# Nanobody design against a Salegentibacter SRPBCC family protein

The target is an SRPBCC family protein from Salegentibacter.

Target sequence: MESIEHVNYIKAPIAKVYKTLTTKEGLGNVWTKKLKVKPEIGFVNEFDFDEGYITKFKVIELIENNKIVWECIASDEEWVGTKVSFGLSEKDNVTTVTLKHYYWRERTGFYRWCNYNWAMFLYRLKTYIEN

Starting nanobody, numbered sequentially along the chain: QVQLVETGGGLVQPGGSLKLSCAASGSISSFYAVGWYRQAPGKQRELVATMRPSGSTYSEDSVKGRFTISRDNAKNTVYLQMNSLKPEDTAVYYCNARDPFFDGSDYWGQGTQVTVSS

A model of the two together, with the target as the first chain:
Amino acid sequence: MESIEHVNYIKAPIAKVYKTLTTKEGLGNVWTKKLKVKPEIGFVNEFDFDEGYITKFKVIELIENNKIVWECIASDEEWVGTKVSFGLSEKDNVTTVTLKHYYWRERTGFYRWCNYNWAMFLYRLKTYIEN
Amino acid sequence: QVQLVETGGGLVQPGGSLKLSCAASGSISSFYAVGWYRQAPGKQRELVATMRPSGSTYSEDSVKGRFTISRDNAKNTVYLQMNSLKPEDTAVYYCNARDPFFDGSDYWGQGTQVTVSS
């Protein structure tokens, strides 16, 4: 089982970062314009990529201002059964975001391409929150 | 900067087959999702088939088992094999390519006419 891992540093309070990663408004400005998101364990977040293709992430863990875990239940075949986690910590008014996308079956070309794009996701997150 | 050009449309009898091609000019990542849409006269454009970067495909129920999407990344070309054609498949067919990780980066072709008639 393979894992994509990134770390990011955002000059903002942890509560703002957590809110951005758990709400329709936050993720709507960072990822997709069409989405359904609620910060509730068991809720199925939906992200629409404009082709009627919806990626579905079940929220499986939420610890306020600390941890968010999603399980992919519908998407590209390589994503189904994988998990995305955001670990949050704050020091000196800087929030560290640790992203993991784990339980990949193998390191495919698509895996490597997603690795690049998860870094871009974190860049967009930082840019959105700090501006 | 990137252009998609569809070819392979035409007139065919019911039960016949056609293979549509979509050639991309310029740099399209092999990891873009690709798809075929169609628009019949007086109708909204509708999804026909898509292929995700992983190679996974989806087809609308009305064409499932009859239409197959494929791609050749070396030739920068996407295909739609259309078998057992019916009059209701008559439409302009459009090729589409999009970034599957972020929305807002769609490319569309100009379309190719498919007419199924005796």

All structures and effects on binding are computed, not measured.

## 1. R52V, S54N and F102M

In the binder's CDR2, Arg52 touches target Tyr53 and Asp76 and hydrogen-bonds to the Ser75 backbone, while Ser54 meets target Glu78. In CDR3, Phe102 rests against target Trp31, Asn117, Met120, Phe121 and Arg124. According to the prediction, the three mutations together make the binder far worse at holding the target, so the starting sequence remains the working design. The variant cannot be placed reliably, and no single mutation can be blamed.

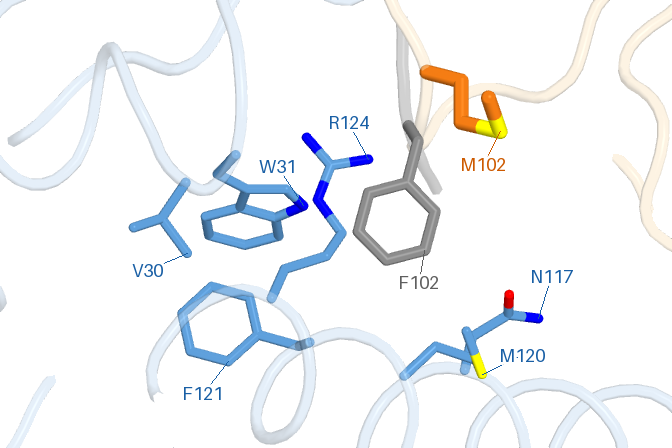
F102M, overlaid on the earlier pose near target Trp31, Met120 and Phe121, with the old side chain gray, the new one orange and target residues blue. The close-ups each come from a single predicted structure, whose polar contacts are dashed; a bond that most other predictions lack is treated as absent in the text.

## 2. D99Y

Binder Asp99, in CDR3, only grazes target Trp113. Changing it to tyrosine decreases the predicted affinity, and the mutation is dropped. The variant's position on the target is uncertain, so its contacts offer no explanation.

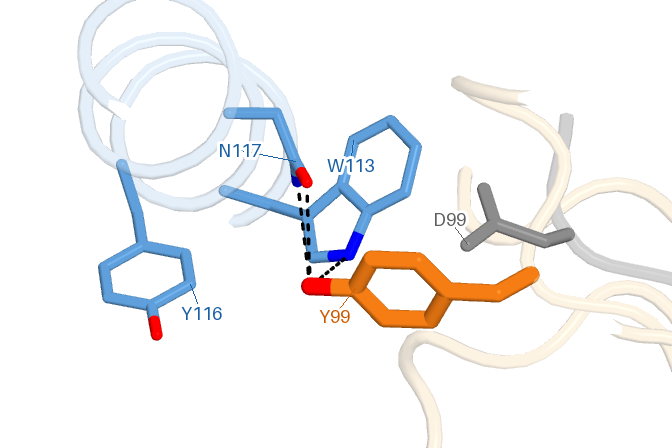
D99Y beside target Trp113, Tyr116 and Asn117.

## 3. F101L

Phe101 in the binder's CDR3 nestles among target Trp31, Trp79, Trp113, Cys114, Asn117 and Trp118, and its backbone hydrogen-bonds to Trp31. With F101L, predicted binding is sharply down against the working design, and Phe101 stays. No dependable pose emerges. Leucine is hydrophobic too, but this tryptophan-rich pocket probably needs the size and flat face of a ring.

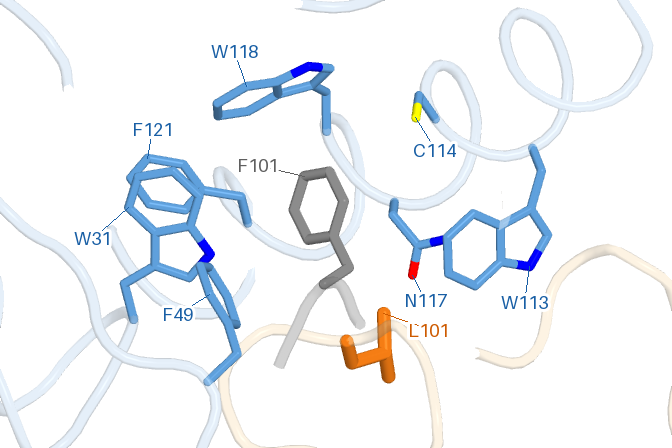
F101L, overlaid on the earlier pose among target Trp31, Trp113, Asn117 and Trp118.

## 4. F102L

Binder Phe102 covers the helical patch around target Trp31, Met120 and Phe121. Per the model, binding after F102L moves steeply downward, and the mutation is discarded. The model cannot settle on a complex. An aliphatic side chain may cover this patch less well than a ring, which would also fit the methionine-containing variant in step 1.

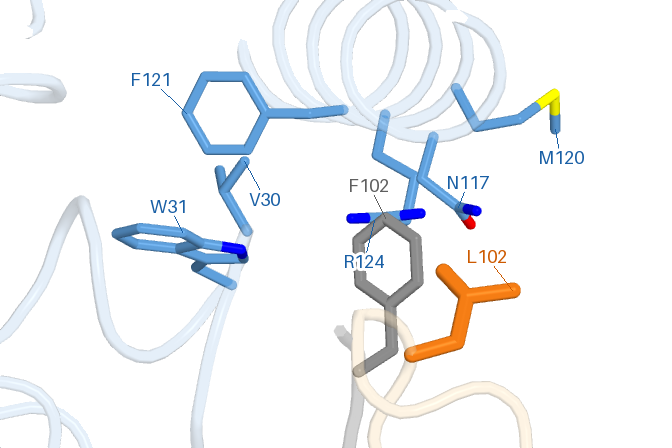
F102L near target Trp31, Met120, Phe121 and Arg124.

## 5. D106R

Binder Asp106, in CDR3, lies in marginal contact with another acid, target Asp50. The binder with D106R is predicted to outbind the working design and takes its place.

Arg106 forms salt bridges with target Asp50 and Glu51, so the charge reversal likely turns repulsion into attraction. Binder Tyr37 gains a hydrogen bond to Glu51, and binder Leu47 and Thr50 close in on the same residue. Binder Phe31 loses contact with target Phe110.

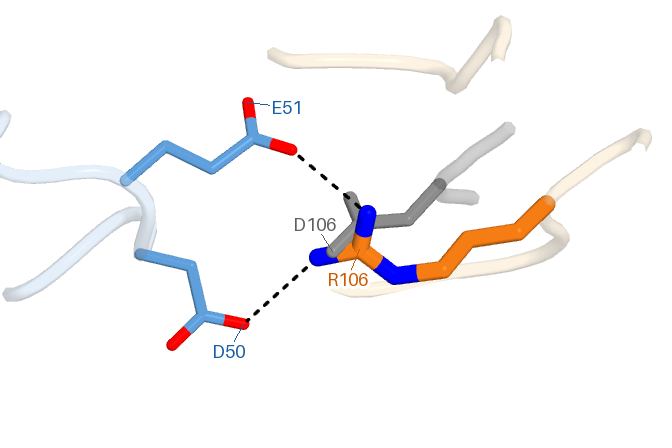
D106R beside target Asp50 and Glu51.

## 6. R98N

Arg98 in the binder's CDR3 makes a salt bridge with target Glu51 and a hydrogen bond to the backbone of target Phe49. Under R98N, the modelled interaction is disfavored, so Arg98 stays.

Asn98 only brushes Phe49. Binder Leu47 and Thr50 lose Glu51, although binder Phe31 regains target Phe110. Asparagine seems to lack the reach and charge to hold this acidic stretch.

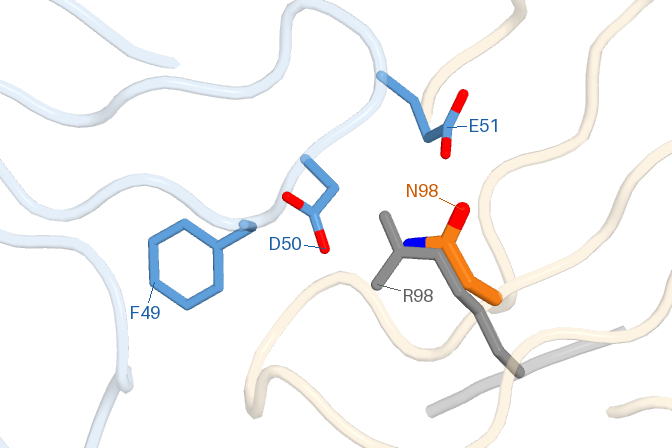
R98N near target Phe49, Asp50 and Glu51.

## 7. D99Y with Arg106 present

Binder Asp99 now makes glancing contact with target Trp113 and Asn117. According to the prediction, D99Y makes the binder better at holding the target, and it joins the working design.

Tyr99 lies against both residues and hydrogen-bonds to each. The only sequence difference from step 2 is D106R, which may steady CDR3 enough for these contacts to form. A mutation's effect can depend on the rest of the binder.

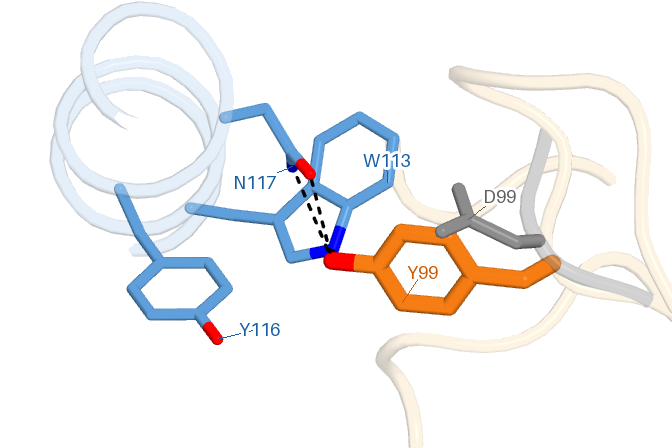
D99Y in the Arg106 background, beside target Trp113, Tyr116 and Asn117.

## 8. F101A

Binder Phe101 still occupies the pocket of target Trp31, Trp79, Trp113, Asn117 and Trp118. The F101A change decreases the computed affinity and is set aside.

Ala101 keeps no lasting contact with the target, and binder Asp103 loses both its hydrogen bond to the target Lys33 backbone and its proximity to target Asp50. The ring probably positions the loop as well as filling the pocket.

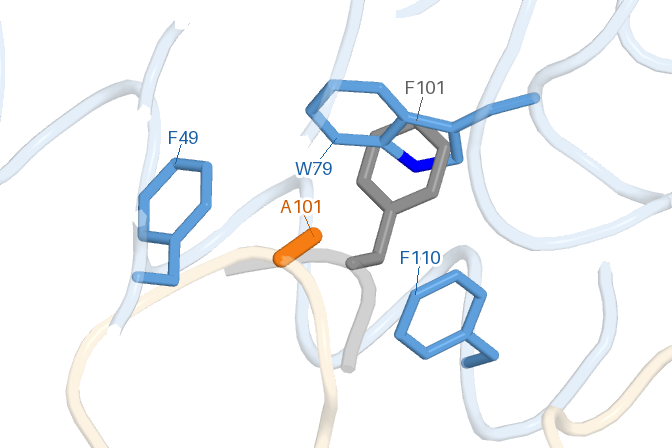
F101A, with the old binder overlaid on the new pose, near target Phe49, Trp79 and Phe110.

## 9. F101P

Besides its ring contacts, binder Phe101 makes a backbone hydrogen bond to target Trp31. With F101P, predicted binding is far below that of the working design, which is unchanged. No trustworthy placement results. Like leucine and alanine, proline has no aromatic ring, the likely common problem. It also restricts the backbone and lacks an amide hydrogen.

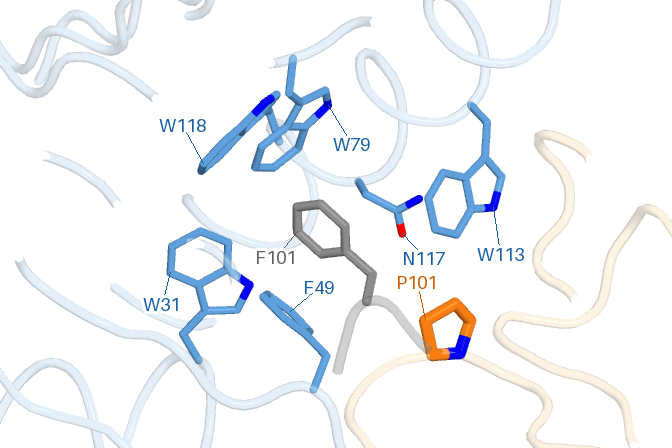
F101P, overlaid on the earlier pose among target Trp31, Trp79, Trp113 and Trp118.

## 10. R98L

Binder Arg98 pairs with target Glu51 and bonds to the target Phe49 backbone. Per the model, binding after R98L falls a long way, and the arginine is retained. The complex is too uncertain to read. Leucine offers neither charge nor side-chain hydrogen bonds, and together with step 6 this suggests that the site needs a long, basic residue.

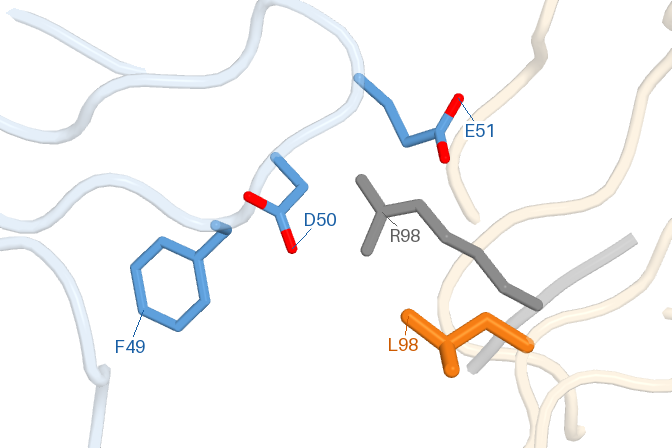
R98L near target Phe49, Asp50 and Glu51.

## 11. T57I

Thr57 in the binder's CDR2 has no consistent contact with the target. The binder with T57I is predicted to outbind the working design, and the mutation is carried forward.

Ile57 only skims target Tyr53, while binder Phe31 gains a backbone hydrogen bond to target Trp113. These small changes do not clearly explain the result. Isoleucine favors an extended backbone and may help shape CDR2.

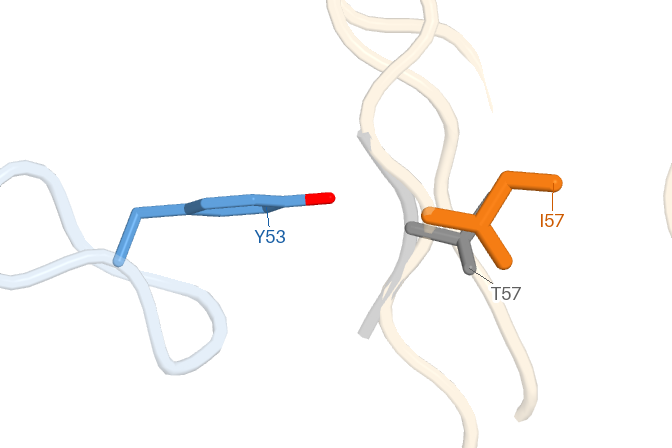
T57I near target Tyr53.

## 12. Y58N

Binder Tyr58, in CDR2, lies along target Glu51, Gly52 and Tyr53, with a backbone hydrogen bond to Tyr53. Under Y58N, the modelled interaction is strongly disfavored, so Tyr58 stays.

Asn58 keeps the Tyr53 contacts and bonds to the Glu51 backbone, but no longer covers Glu51 and Gly52. Binder Thr50 switches its hydrogen bond from Glu51 to Tyr53. Binder Phe31 and Pro100 lose target Trp113, while binder Tyr32 picks up Trp113 and target Phe49. In this background, the smaller side chain appears to unsettle the wider interface.

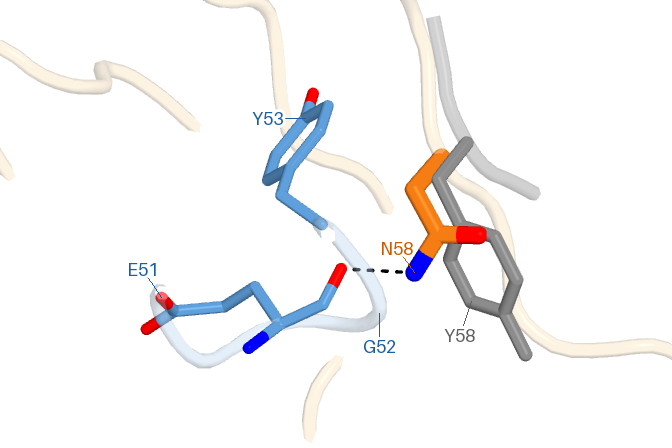
Y58N beside target Glu51, Gly52 and Tyr53.

## 13. I28P, T50N and Y58N

Binder Ile28, in CDR1, makes no regular target contact. In CDR2, Thr50 hydrogen-bonds to target Glu51 and touches target Tyr53, and Tyr58 spans target Glu51 to Tyr53. According to the prediction, the three mutations together make the binder better at holding the target, and all enter the working design.

Pro28 stays out of the interface. Asn50 rests on Glu51 and makes a backbone hydrogen bond to Tyr53, while Asn58 repeats its contacts from step 12. Binder Arg98 loses its packing against Glu51 but keeps the salt bridge. Asn50 may complement Asn58, or Pro28 may stiffen CDR1, but neither is tested separately.

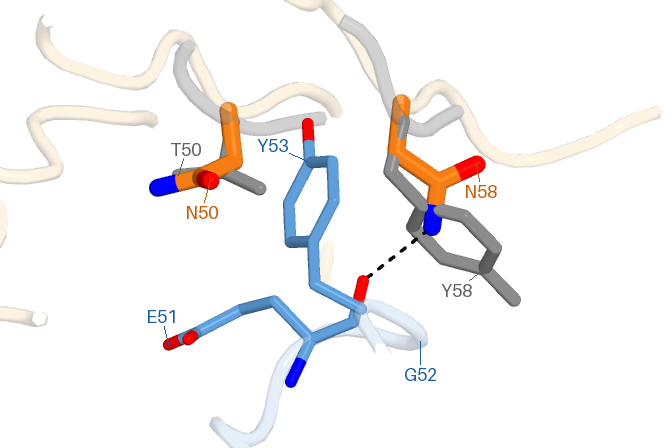
Y58N and T50N beside target Glu51, Gly52 and Tyr53.

## 14. F31M

Phe31 in the binder's CDR1 now engages target Trp113 through a backbone hydrogen bond. The F31M change leaves the predicted affinity about the same and is not adopted.

Met31 keeps that bond, although binder Asn50 loses its backbone bond to target Tyr53. The side chain probably matters little when the main chain makes the contact.

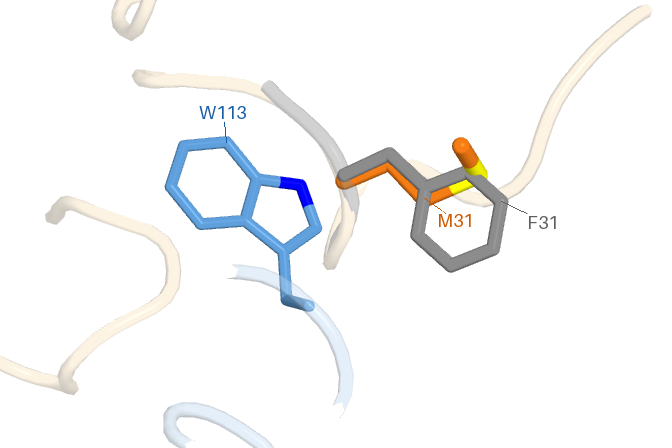
F31M beside target Trp113.

## 15. Y99N

Binder Tyr99 leans on target Trp113 and Asn117 and hydrogen-bonds to Asn117. With Y99N, predicted binding is essentially flat, and the working design keeps Tyr99.

Asn99 preserves the hydrogen bond without the ring contacts. Binder Phe31 gains contact with target Tyr116, binder Phe102 with target Asn117, and binder Asn50 adds a hydrogen bond to target Tyr53. These may compensate, or a neutral partner for Asn117 may be enough in this background.

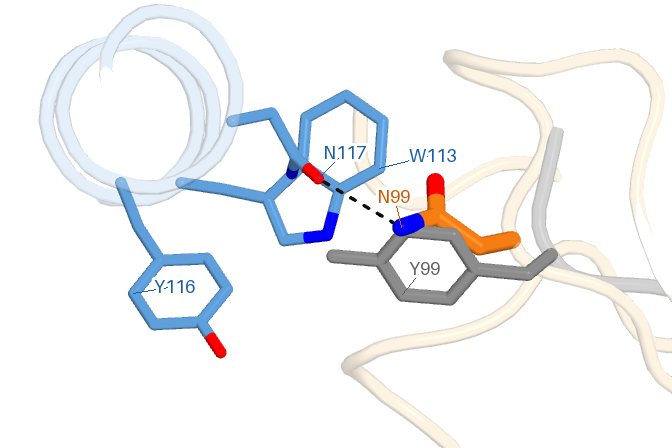
Y99N beside target Trp113, Tyr116 and Asn117.

## The final design

The best design overall comes from step 13 and carries I28P, T50N, T57I, Y58N, D99Y and D106R. It is predicted to bind far better than the start, with a confidently modelled interface.

Final sequence: QVQLVETGGGLVQPGGSLKLSCAASGSPSSFYAVGWYRQAPGKQRELVANMRPSGSINSEDSVKGRFTISRDNAKNTVYLQMNSLKPEDTAVYYCNARYPFFDGSRYWGQGTQVTVSS

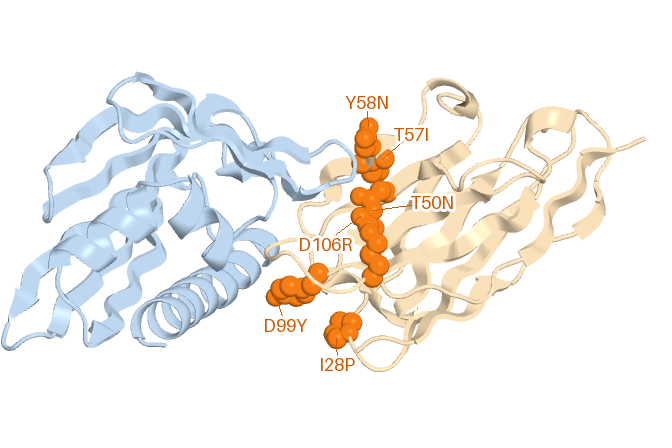
The final complex, with the target pale blue, the binder pale orange and side chains that differ from the start as orange spheres.

## What the target wants

The predictions favor two adjacent aromatic rings in CDR3: Phe101 in the pocket of target Trp31, Trp79, Trp113 and Trp118, and Phe102 against target Trp31, Met120, Phe121 and Arg124. They also favor arginines at binder positions 98 and 106, facing target Asp50 and Glu51. With Arg106 present, position 99 suits a neutral residue that hydrogen-bonds to target Asn117, while position 31 accepts phenylalanine or methionine.

CDR2 supplies a largely polar network. Binder Asn50, Ser56 and Asn58 make backbone hydrogen bonds with target Tyr53, and binder Arg52, Ser54 and Ser56 engage target Asp76. Isoleucine is favored at position 57 despite little direct contact.

The predictions argue against non-aromatic residues at binder positions 101 and 102, uncharged ones at 98, and aspartate at 106. They also disfavor D99Y in the starting sequence, and Y58N without its companions I28P and T50N.